Client: What is the starting design, and how does it sit on its target?

The target, a chemotaxis protein from Weissella: MPKKKFITMQQYSVLLGGDIEAIEEAGNHVAPYFEKLDEAIKANRISELSDQEFLEIATEFENTVEVYQDVVEKLNRMSAPVRFIGAHKNIQQLFTAYTSATKMMADSLDTKTKQVELTAFKQSEKDQDVYLDKFFAQVRRIFTMGTK

The starting nanobody: QVQLVESGGGVVQPGRSLRLSCAASGSTSNINIMGWYRQAPGKQRELVASINLVIGKPNYADSVKGRFTISRDNSKNTMYLQMNSLKPEDTAVYYCYAQKRLSRFGISAEGYDYWGQGTQVTVSS

Here is the predicted structure of the unmutated complex.
Amino acid sequence: MPKKKFITMQQYSVLLGGDIEAIEEAGNHVAPYFEKLDEAIKANRISELSDQEFLEIATEFENTVEVYQDVVEKLNRMSAPVRFIGAHKNIQQLFTAYTSATKMMADSLDTKTKQVELTAFKQSEKDQDVYLDKFFAQVRRIFTMGTK
Amino acid sequence: QVQLVESGGGVVQPGRSLRLSCAASGSTSNINIMGWYRQAPGKQRELVASINLVIGKPNYADSVKGRFTISRDNSKNTMYLQMNSLKPEDTAVYYCYAQKRLSRFGISAEGYDYWGQGTQVTVSS
Repeated sequence: MPKKKFITMQQYSVLLGGDIEAIEEAGNHVAPYFEKLDEAIKANRISELSDQEFLEIATEFENTVEVYQDVVEKLNRMSAPVRFIGAHKNIQQLFTAYTSATKMMADSLDTKTKQVELTAFKQSEKDQDVYLDKFFAQVRRIFTMGTK
Repeated sequence: QVQLVESGGGVVQPGRSLRLSCAASGSTSNINIMGWYRQAPGKQRELVASINLVIGKPNYADSVKGRFTISRDNSKNTMYLQMNSLKPEDTAVYYCYAQKRLSRFGISAEGYDYWGQGTQVTVSS
């Protein structure tokens, strides 16, 4: 017989909670690198970043994209409790969109020229804000309803 | 900007209980973690308890496990620390702490770690 795919809310909470912690940890890690670049962009002083500093920022952005892509894979493989199948599909879609926006931001950095394609950067920043806010709002709703 | 206001500190005898509250106000919609640190005279600030507000998962220092319980009011930006079986070693200034969620790749210029001004807890005969 195939392996039973039923998952309890308790099991689901552990798995989803681990995914959320990984997302938060990666965001906290990359934050100072983003801040350095964002300050340089706002001041029109990207050229004053050293080549090494710019490369380090670009590398940390790409590492974060890889972490987020791994979380997308985990979310896609997870089963959900029957009452949350729809909500789980929604958070899969939202985090996939957030990850795509994050990749667009990472791809806007050109380490060969030490330049940022600002249209893509600004659009990616706007998209990140929208999708991550919606993602966490839905996750909070899942955990709140799951304790009832 | 986030403002944190602690309350509930005081002087109590060993074995008694206190309940600390921390109310968050201002730009609070993206706070993901809240918690309590404490600092005794001459010692470094140490984590007591925290709660991930997204998943509701508490975390406790070993020295307070089984005695302290962190909780939140979902309808308010208020966090509580129930402190039972208090010992003289729990005497410290207790600080509320909050960490913002990153809504994008990085952090605003405002930062992401916020601290209250502290409330004194004294456990003595």

Consultant: Numbering each chain sequentially, the nanobody lies across the target's helices using all three binding loops. CDR1 hydrogen-bonds to the target's Glu24 and Arg140, while CDR2 covers a hydrophobic patch including Ile20, Phe136, Val139 and Phe143. CDR3 forms salt bridges with the target's Glu125, Asp129 and Asp133, and sets its own Phe105 among largely nonpolar residues. All structures and outcomes here come from computation, not experiment.

Client: Each round tests substitutions in the template, the best binder so far. Is it improved by isoleucine in place of Val54, in CDR2?

Consultant: It appears so, and this becomes the template. Both side chains touch the target's Ile20, Phe136, Val139 and Arg140, so the extra carbon probably fills that patch more snugly. The gain comes although the binder's Asn32 loses its hydrogen bond to Arg140.

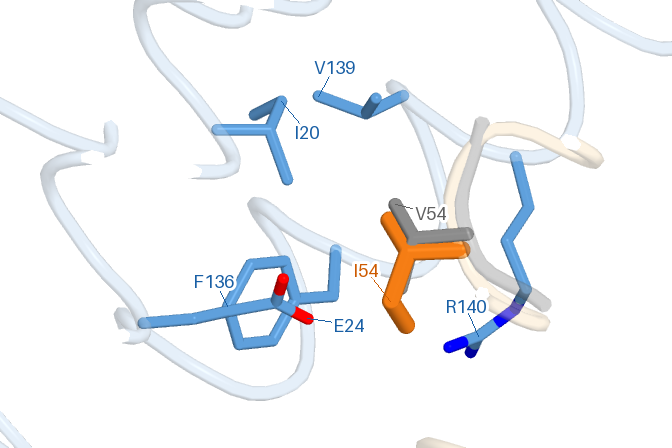
Isoleucine (orange) in place of Val54 (gray), with the target's Ile20, Phe136, Val139 and Arg140 in blue. These views use one predicted model apiece and draw its polar contacts as dashes; the text goes by what most predictions agree on, which may be fewer bonds.

Client: Any binding penalty from glutamine in place of Arg101 plus lysine in place of Ser108, both in CDR3?

Consultant: Yes, a predicted penalty, so neither is kept. Glutamine still rests on the target's Phe136 but gives up the salt bridge to Asp133. Lysine only grazes the target's Glu35, which serine hydrogen-bonded. The binder's Ile54 also shifts off most of its partners. Either substitution could be responsible.

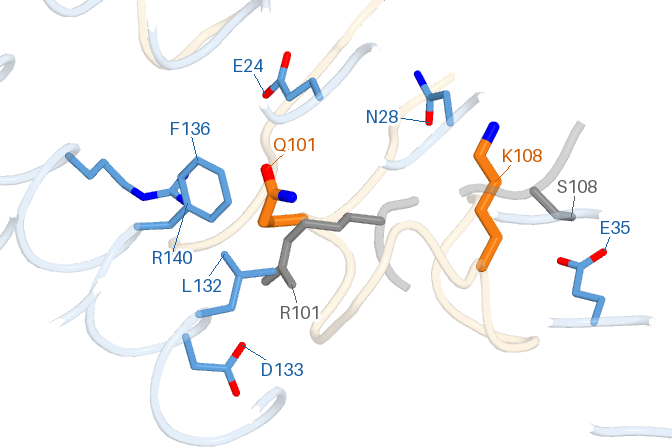
Glutamine in place of Arg101 and lysine in place of Ser108, with the target's Glu35, Asp133 and Phe136.

Client: What affinity change is expected from arginine in place of Asn30, in CDR1?

Consultant: A predicted increase, and the template takes it. Asparagine hardly reaches the target's Asp133, whereas arginine forms a salt bridge. Its long reach and broad, positively charged tip probably suit that carboxylate.

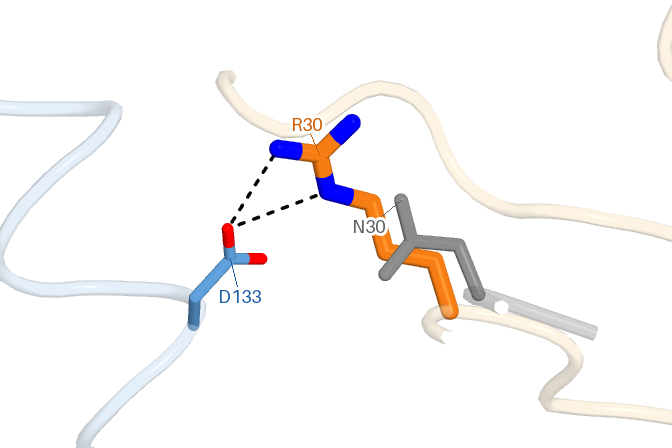
Arginine in place of Asn30, with the target's Asp133.

Client: Would valine in place of Ile107, in CDR3, strengthen the grip?

Consultant: No, predicted binding stays roughly where it was, and isoleucine remains. Valine loses the packing against the target's Asn28 but keeps the backbone hydrogen bond to it, suggesting that the packing adds little.

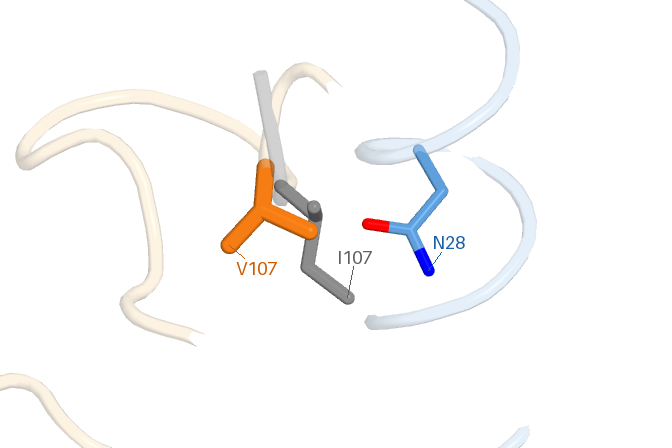
Valine in place of Ile107, with the target's Asn28.

Client: With tyrosine in place of Ile54, is the binder tighter or looser than the template?

Consultant: Far looser, by prediction, so isoleucine stays. The variant has no reliable modelled position on the target, leaving no contacts to compare. A large ring may simply not fit where isoleucine meets the target's Ile20, Phe136 and Val139.

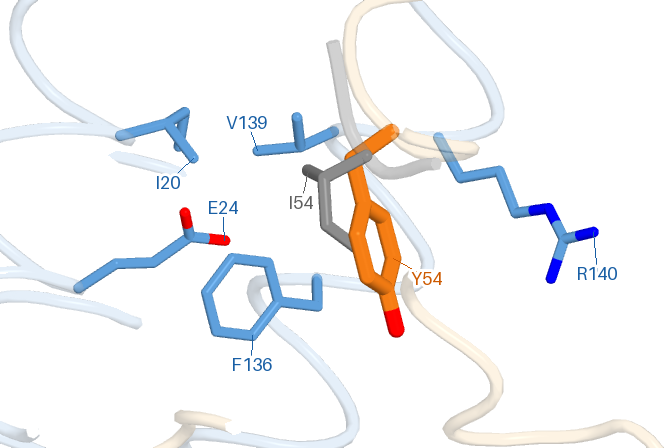
Tyrosine in place of Ile54, with the target's Ile20, Phe136 and Val139.

Client: Does threonine in place of Arg30 impair binding?

Consultant: Yes, modelled binding is impaired, and arginine is retained. Short, uncharged threonine makes only glancing contact with the target's Asp133. Losing the salt bridge is the likely cost.

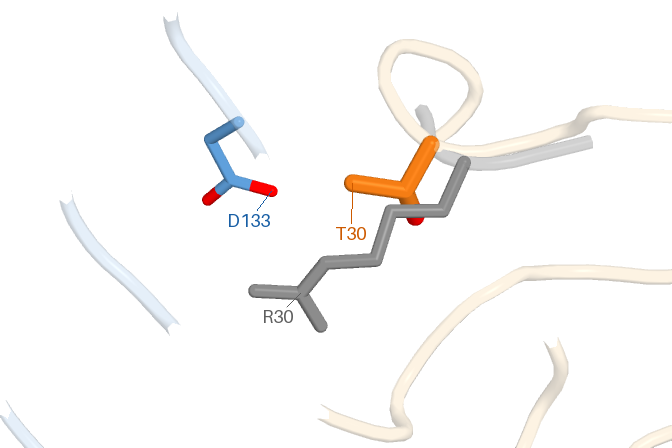
Threonine in place of Arg30, with the target's Asp133.

Client: Is the binder improved by valine in place of Leu53 together with leucine in place of Gly56, in CDR2?

Consultant: It appears so, and both enter the template. Position 53 just brushes the target's Arg140 either way. Glycine had no stable contact, but Leu56 lies against the target's Phe143, and the binder's Asn74 gains a hydrogen bond to the target's Thr144. Added hydrophobic contact is a plausible reason, though neither substitution is tested alone.

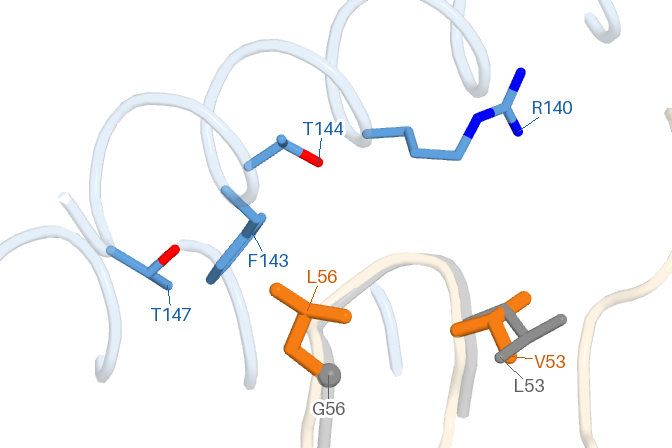
Valine in place of Leu53 and leucine in place of Gly56, with the target's Arg140, Phe143 and Thr144.

Client: On this new template, any penalty from valine in place of Ile107?

Consultant: None is predicted, and no bonus either, so the template stands. Both residues hydrogen-bond to the target's Asn28 through their backbone, which need not depend on the extra carbon.

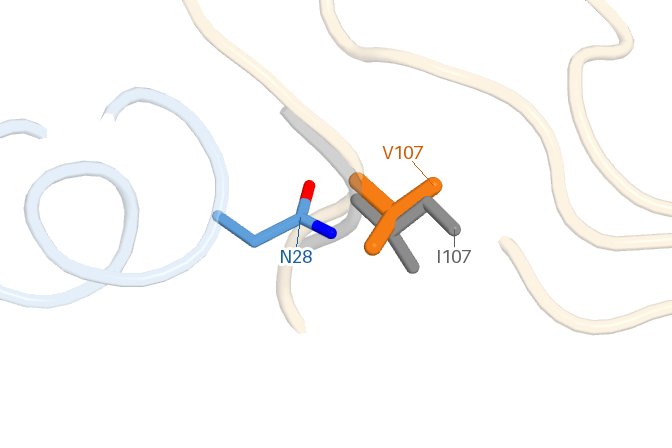
Valine in place of Ile107, again with the target's Asn28.

Client: What affinity change is expected from lysine in place of Ile54?

Consultant: A large predicted decrease, so it is dropped. Lysine gains a salt bridge with the target's Glu24 and touches Phe136 and Arg140, but abandons Ile20 and Val139. The charge pair apparently cannot repay the lost hydrophobic fit.

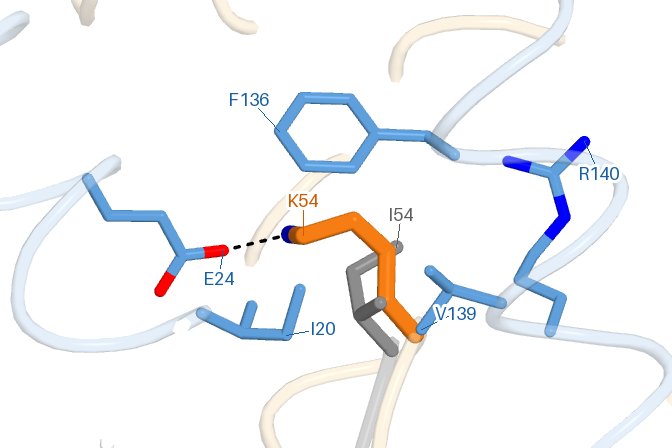
Lysine in place of Ile54, with the target's Ile20, Glu24, Phe136, Val139 and Arg140.

Client: Would methionine in place of Ile55, in CDR2, strengthen the grip?

Consultant: No, it weakens the predicted grip, and isoleucine stays. Both touch the target's Gly17, Ile20, Glu21 and Phe143, so the contacts don't explain it. Perhaps a compact, branched side chain fits better than a long, flexible one.

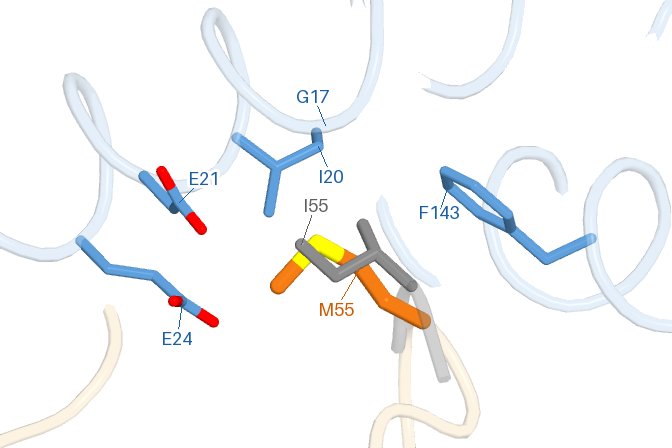
Methionine in place of Ile55, with the target's Gly17, Ile20, Glu21 and Phe143.

Client: Is the binder tighter or looser with histidine in place of Asn52, in CDR2, and phenylalanine in place of Ile107?

Consultant: Looser in the model, and both are discarded. Histidine keeps the hydrogen bond to the target's Glu24 and adds packing, while phenylalanine keeps the backbone bond to Asn28. However, the binder's Leu102, Phe105 and Gly106 lose contacts with the target's Glu35, Ala31 and Gly27, respectively. CDR3 seems disturbed, but neither substitution can be singled out.

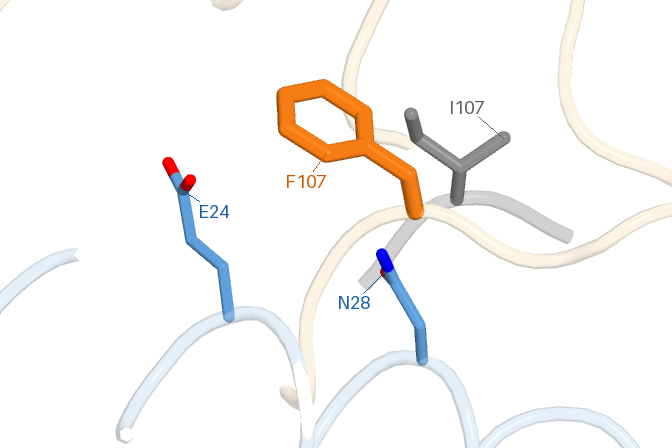
Phenylalanine in place of Ile107, with the target's Glu24 and Asn28.

Client: Does tryptophan in place of Ile55 impair binding?

Consultant: Yes, severely in the prediction, so the template is unchanged. Tryptophan meets the same target residues as isoleucine, leaving the contacts uninformative. Together with methionine, it suggests that shape matters here as well as hydrophobicity.

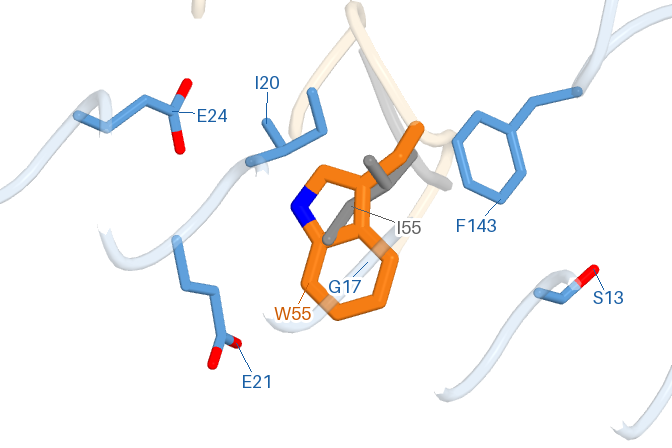
Tryptophan in place of Ile55, with the target's Gly17, Ile20, Glu21 and Phe143.

Client: Is the binder improved by asparagine in place of Arg30?

Consultant: It appears not; predicted binding worsens, and arginine stays. Restoring the original residue reduces the salt bridge with the target's Asp133 to a faint touch, as threonine does.

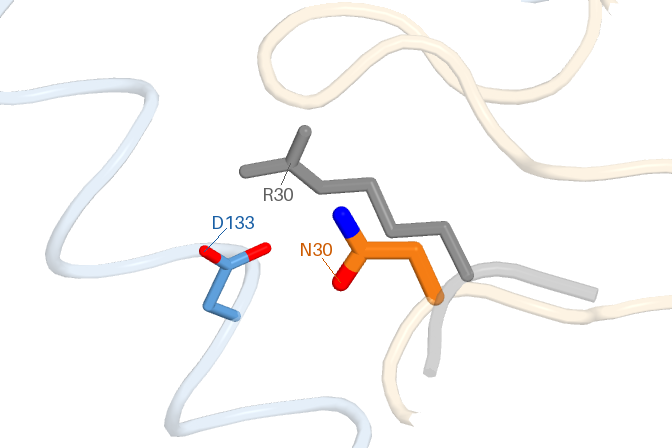
Asparagine in place of Arg30, with the target's Asp133.

Client: Any penalty from lysine in place of Arg30?

Consultant: Yes, a computed penalty, so lysine is passed over. It preserves the salt bridge to the target's Asp133, although the binder's Arg101 loses contact with the target's Leu132. Charge alone seems insufficient; arginine's flat guanidinium group may offer better geometry.

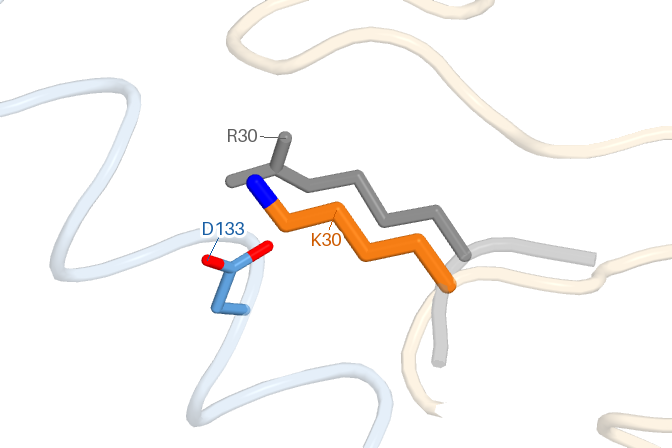
Lysine in place of Arg30, with the target's Asp133.

Client: What affinity change is expected from leucine in place of Asn32, in CDR1?

Consultant: A predicted increase, and it joins the template. Asparagine's hydrogen bond to the target's Glu24 gives way to leucine packing against Glu24 and Phe136. Covering that aromatic ring may be worth more than the polar bond. Meanwhile, a backbone hydrogen bond to the target's Tyr98 passes from the binder's Arg104 to its Phe105.

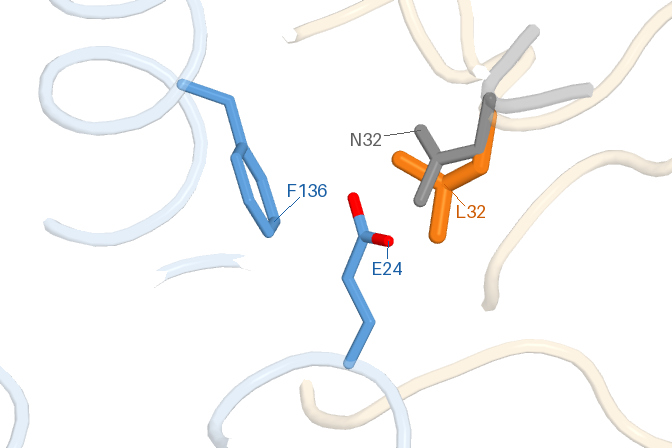
Leucine in place of Asn32, with the target's Glu24 and Phe136.

Client: Would glutamate in place of Ser103, in CDR3, strengthen the grip?

Consultant: No, it greatly weakens the predicted grip, so serine remains. Serine hydrogen-bonds to the target's Asp129, whereas glutamate presses a negative charge against it. The binder's Arg104 also loses its salt bridge to Asp129, although Arg30 gains one. Repulsion between the carboxylates is the likely cause.

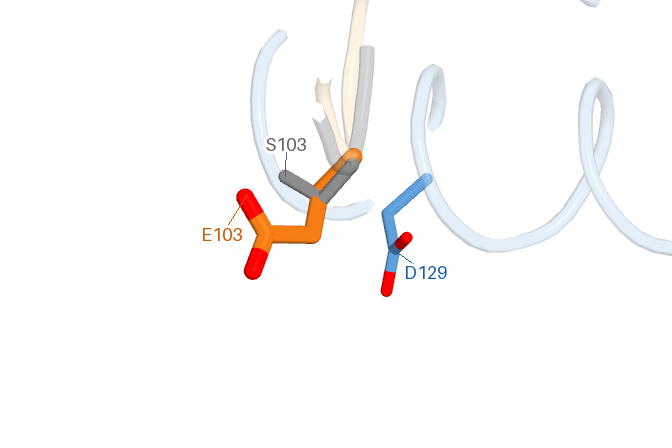
Glutamate in place of Ser103, with the target's Asp129.

Client: Tighter or looser with leucine in place of Ile54 and phenylalanine in place of Ile107?

Consultant: Far looser, as modelled, and neither is carried forward. Leucine touches the target's Phe136 and Arg140 but lets go of Ile20 and Val139. Phenylalanine has no stable contact, and CDR3 loses backbone bonds to the target's Gly27, Asn28 and Tyr98. Both sites deteriorate, so the loss cannot be assigned to one.

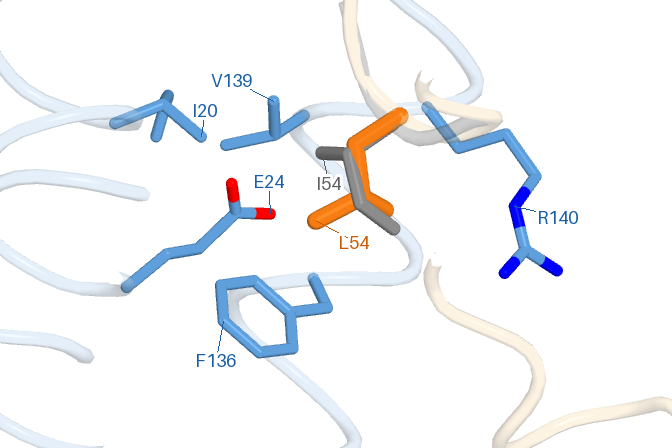
Leucine in place of Ile54, with the target's Ile20, Phe136, Val139 and Arg140.

Client: Does arginine in place of Asn52 impair binding?

Consultant: No; predicted binding is left intact but no better, so asparagine stays. Arginine exchanges the hydrogen bond to the target's Glu24 for salt bridges with Glu24 and Glu25, and touches Glu21. The cost of shedding water from these charges may cancel their attraction.

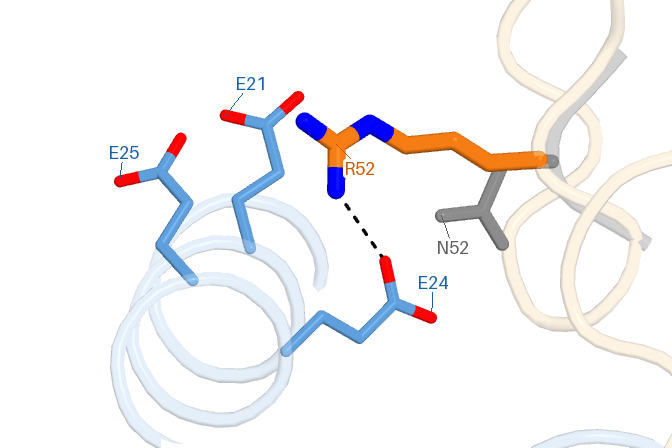
Arginine in place of Asn52, with the target's Glu21, Glu24 and Glu25.

Client: Which design is best overall?

Consultant: The template carrying Arg30, Leu32, Val53, Ile54 and Leu56. It is predicted to bind far better than the starting design, with a confidently modelled interface.

Its sequence: QVQLVESGGGVVQPGRSLRLSCAASGSTSRILIMGWYRQAPGKQRELVASINVIILKPNYADSVKGRFTISRDNSKNTMYLQMNSLKPEDTAVYYCYAQKRLSRFGISAEGYDYWGQGTQVTVSS

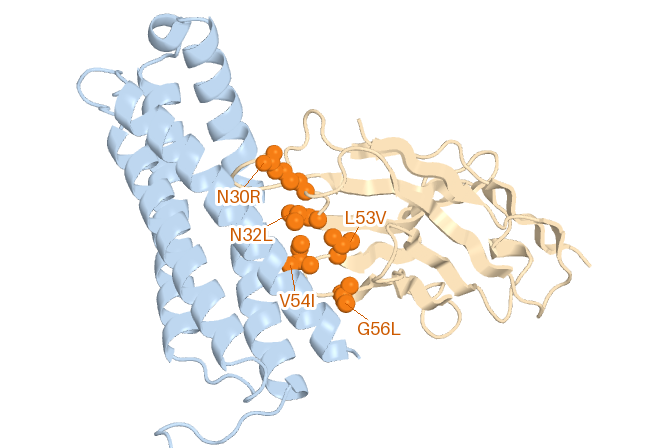
The final complex, with the target pale blue, the binder pale orange and the substituted side chains as orange spheres.

Client: So what does this target want from a binder?

Consultant: The predictions favor branched hydrophobic side chains over the target's Ile20, Phe136, Val139 and Phe143: isoleucine at binder positions 54 and 55, and leucine at 32. Leu56 with Val53 also helps, though Leu56's contact with Phe143 is not evident in the final model.

Along the target's acidic stretch, they favor arginine at binder position 30 for Asp133 and a small hydrogen-bond donor, serine, at 103 for Asp129. The binder's Arg101 and Arg104 supply further salt bridges, and its Phe105 nestles against the target's Val30, Phe34 and Met105, though none is tested alone. Binder position 107 accepts isoleucine or valine, and 52 accepts asparagine or arginine.

The predictions disfavor tyrosine or lysine at 54, methionine or tryptophan at 55, lysine or short polar residues at 30, and negative charge at 103. Phenylalanine at 107 is suspect, but appears only in paired substitutions. A new salt bridge is no guarantee of stronger predicted binding, especially when it displaces hydrophobic packing.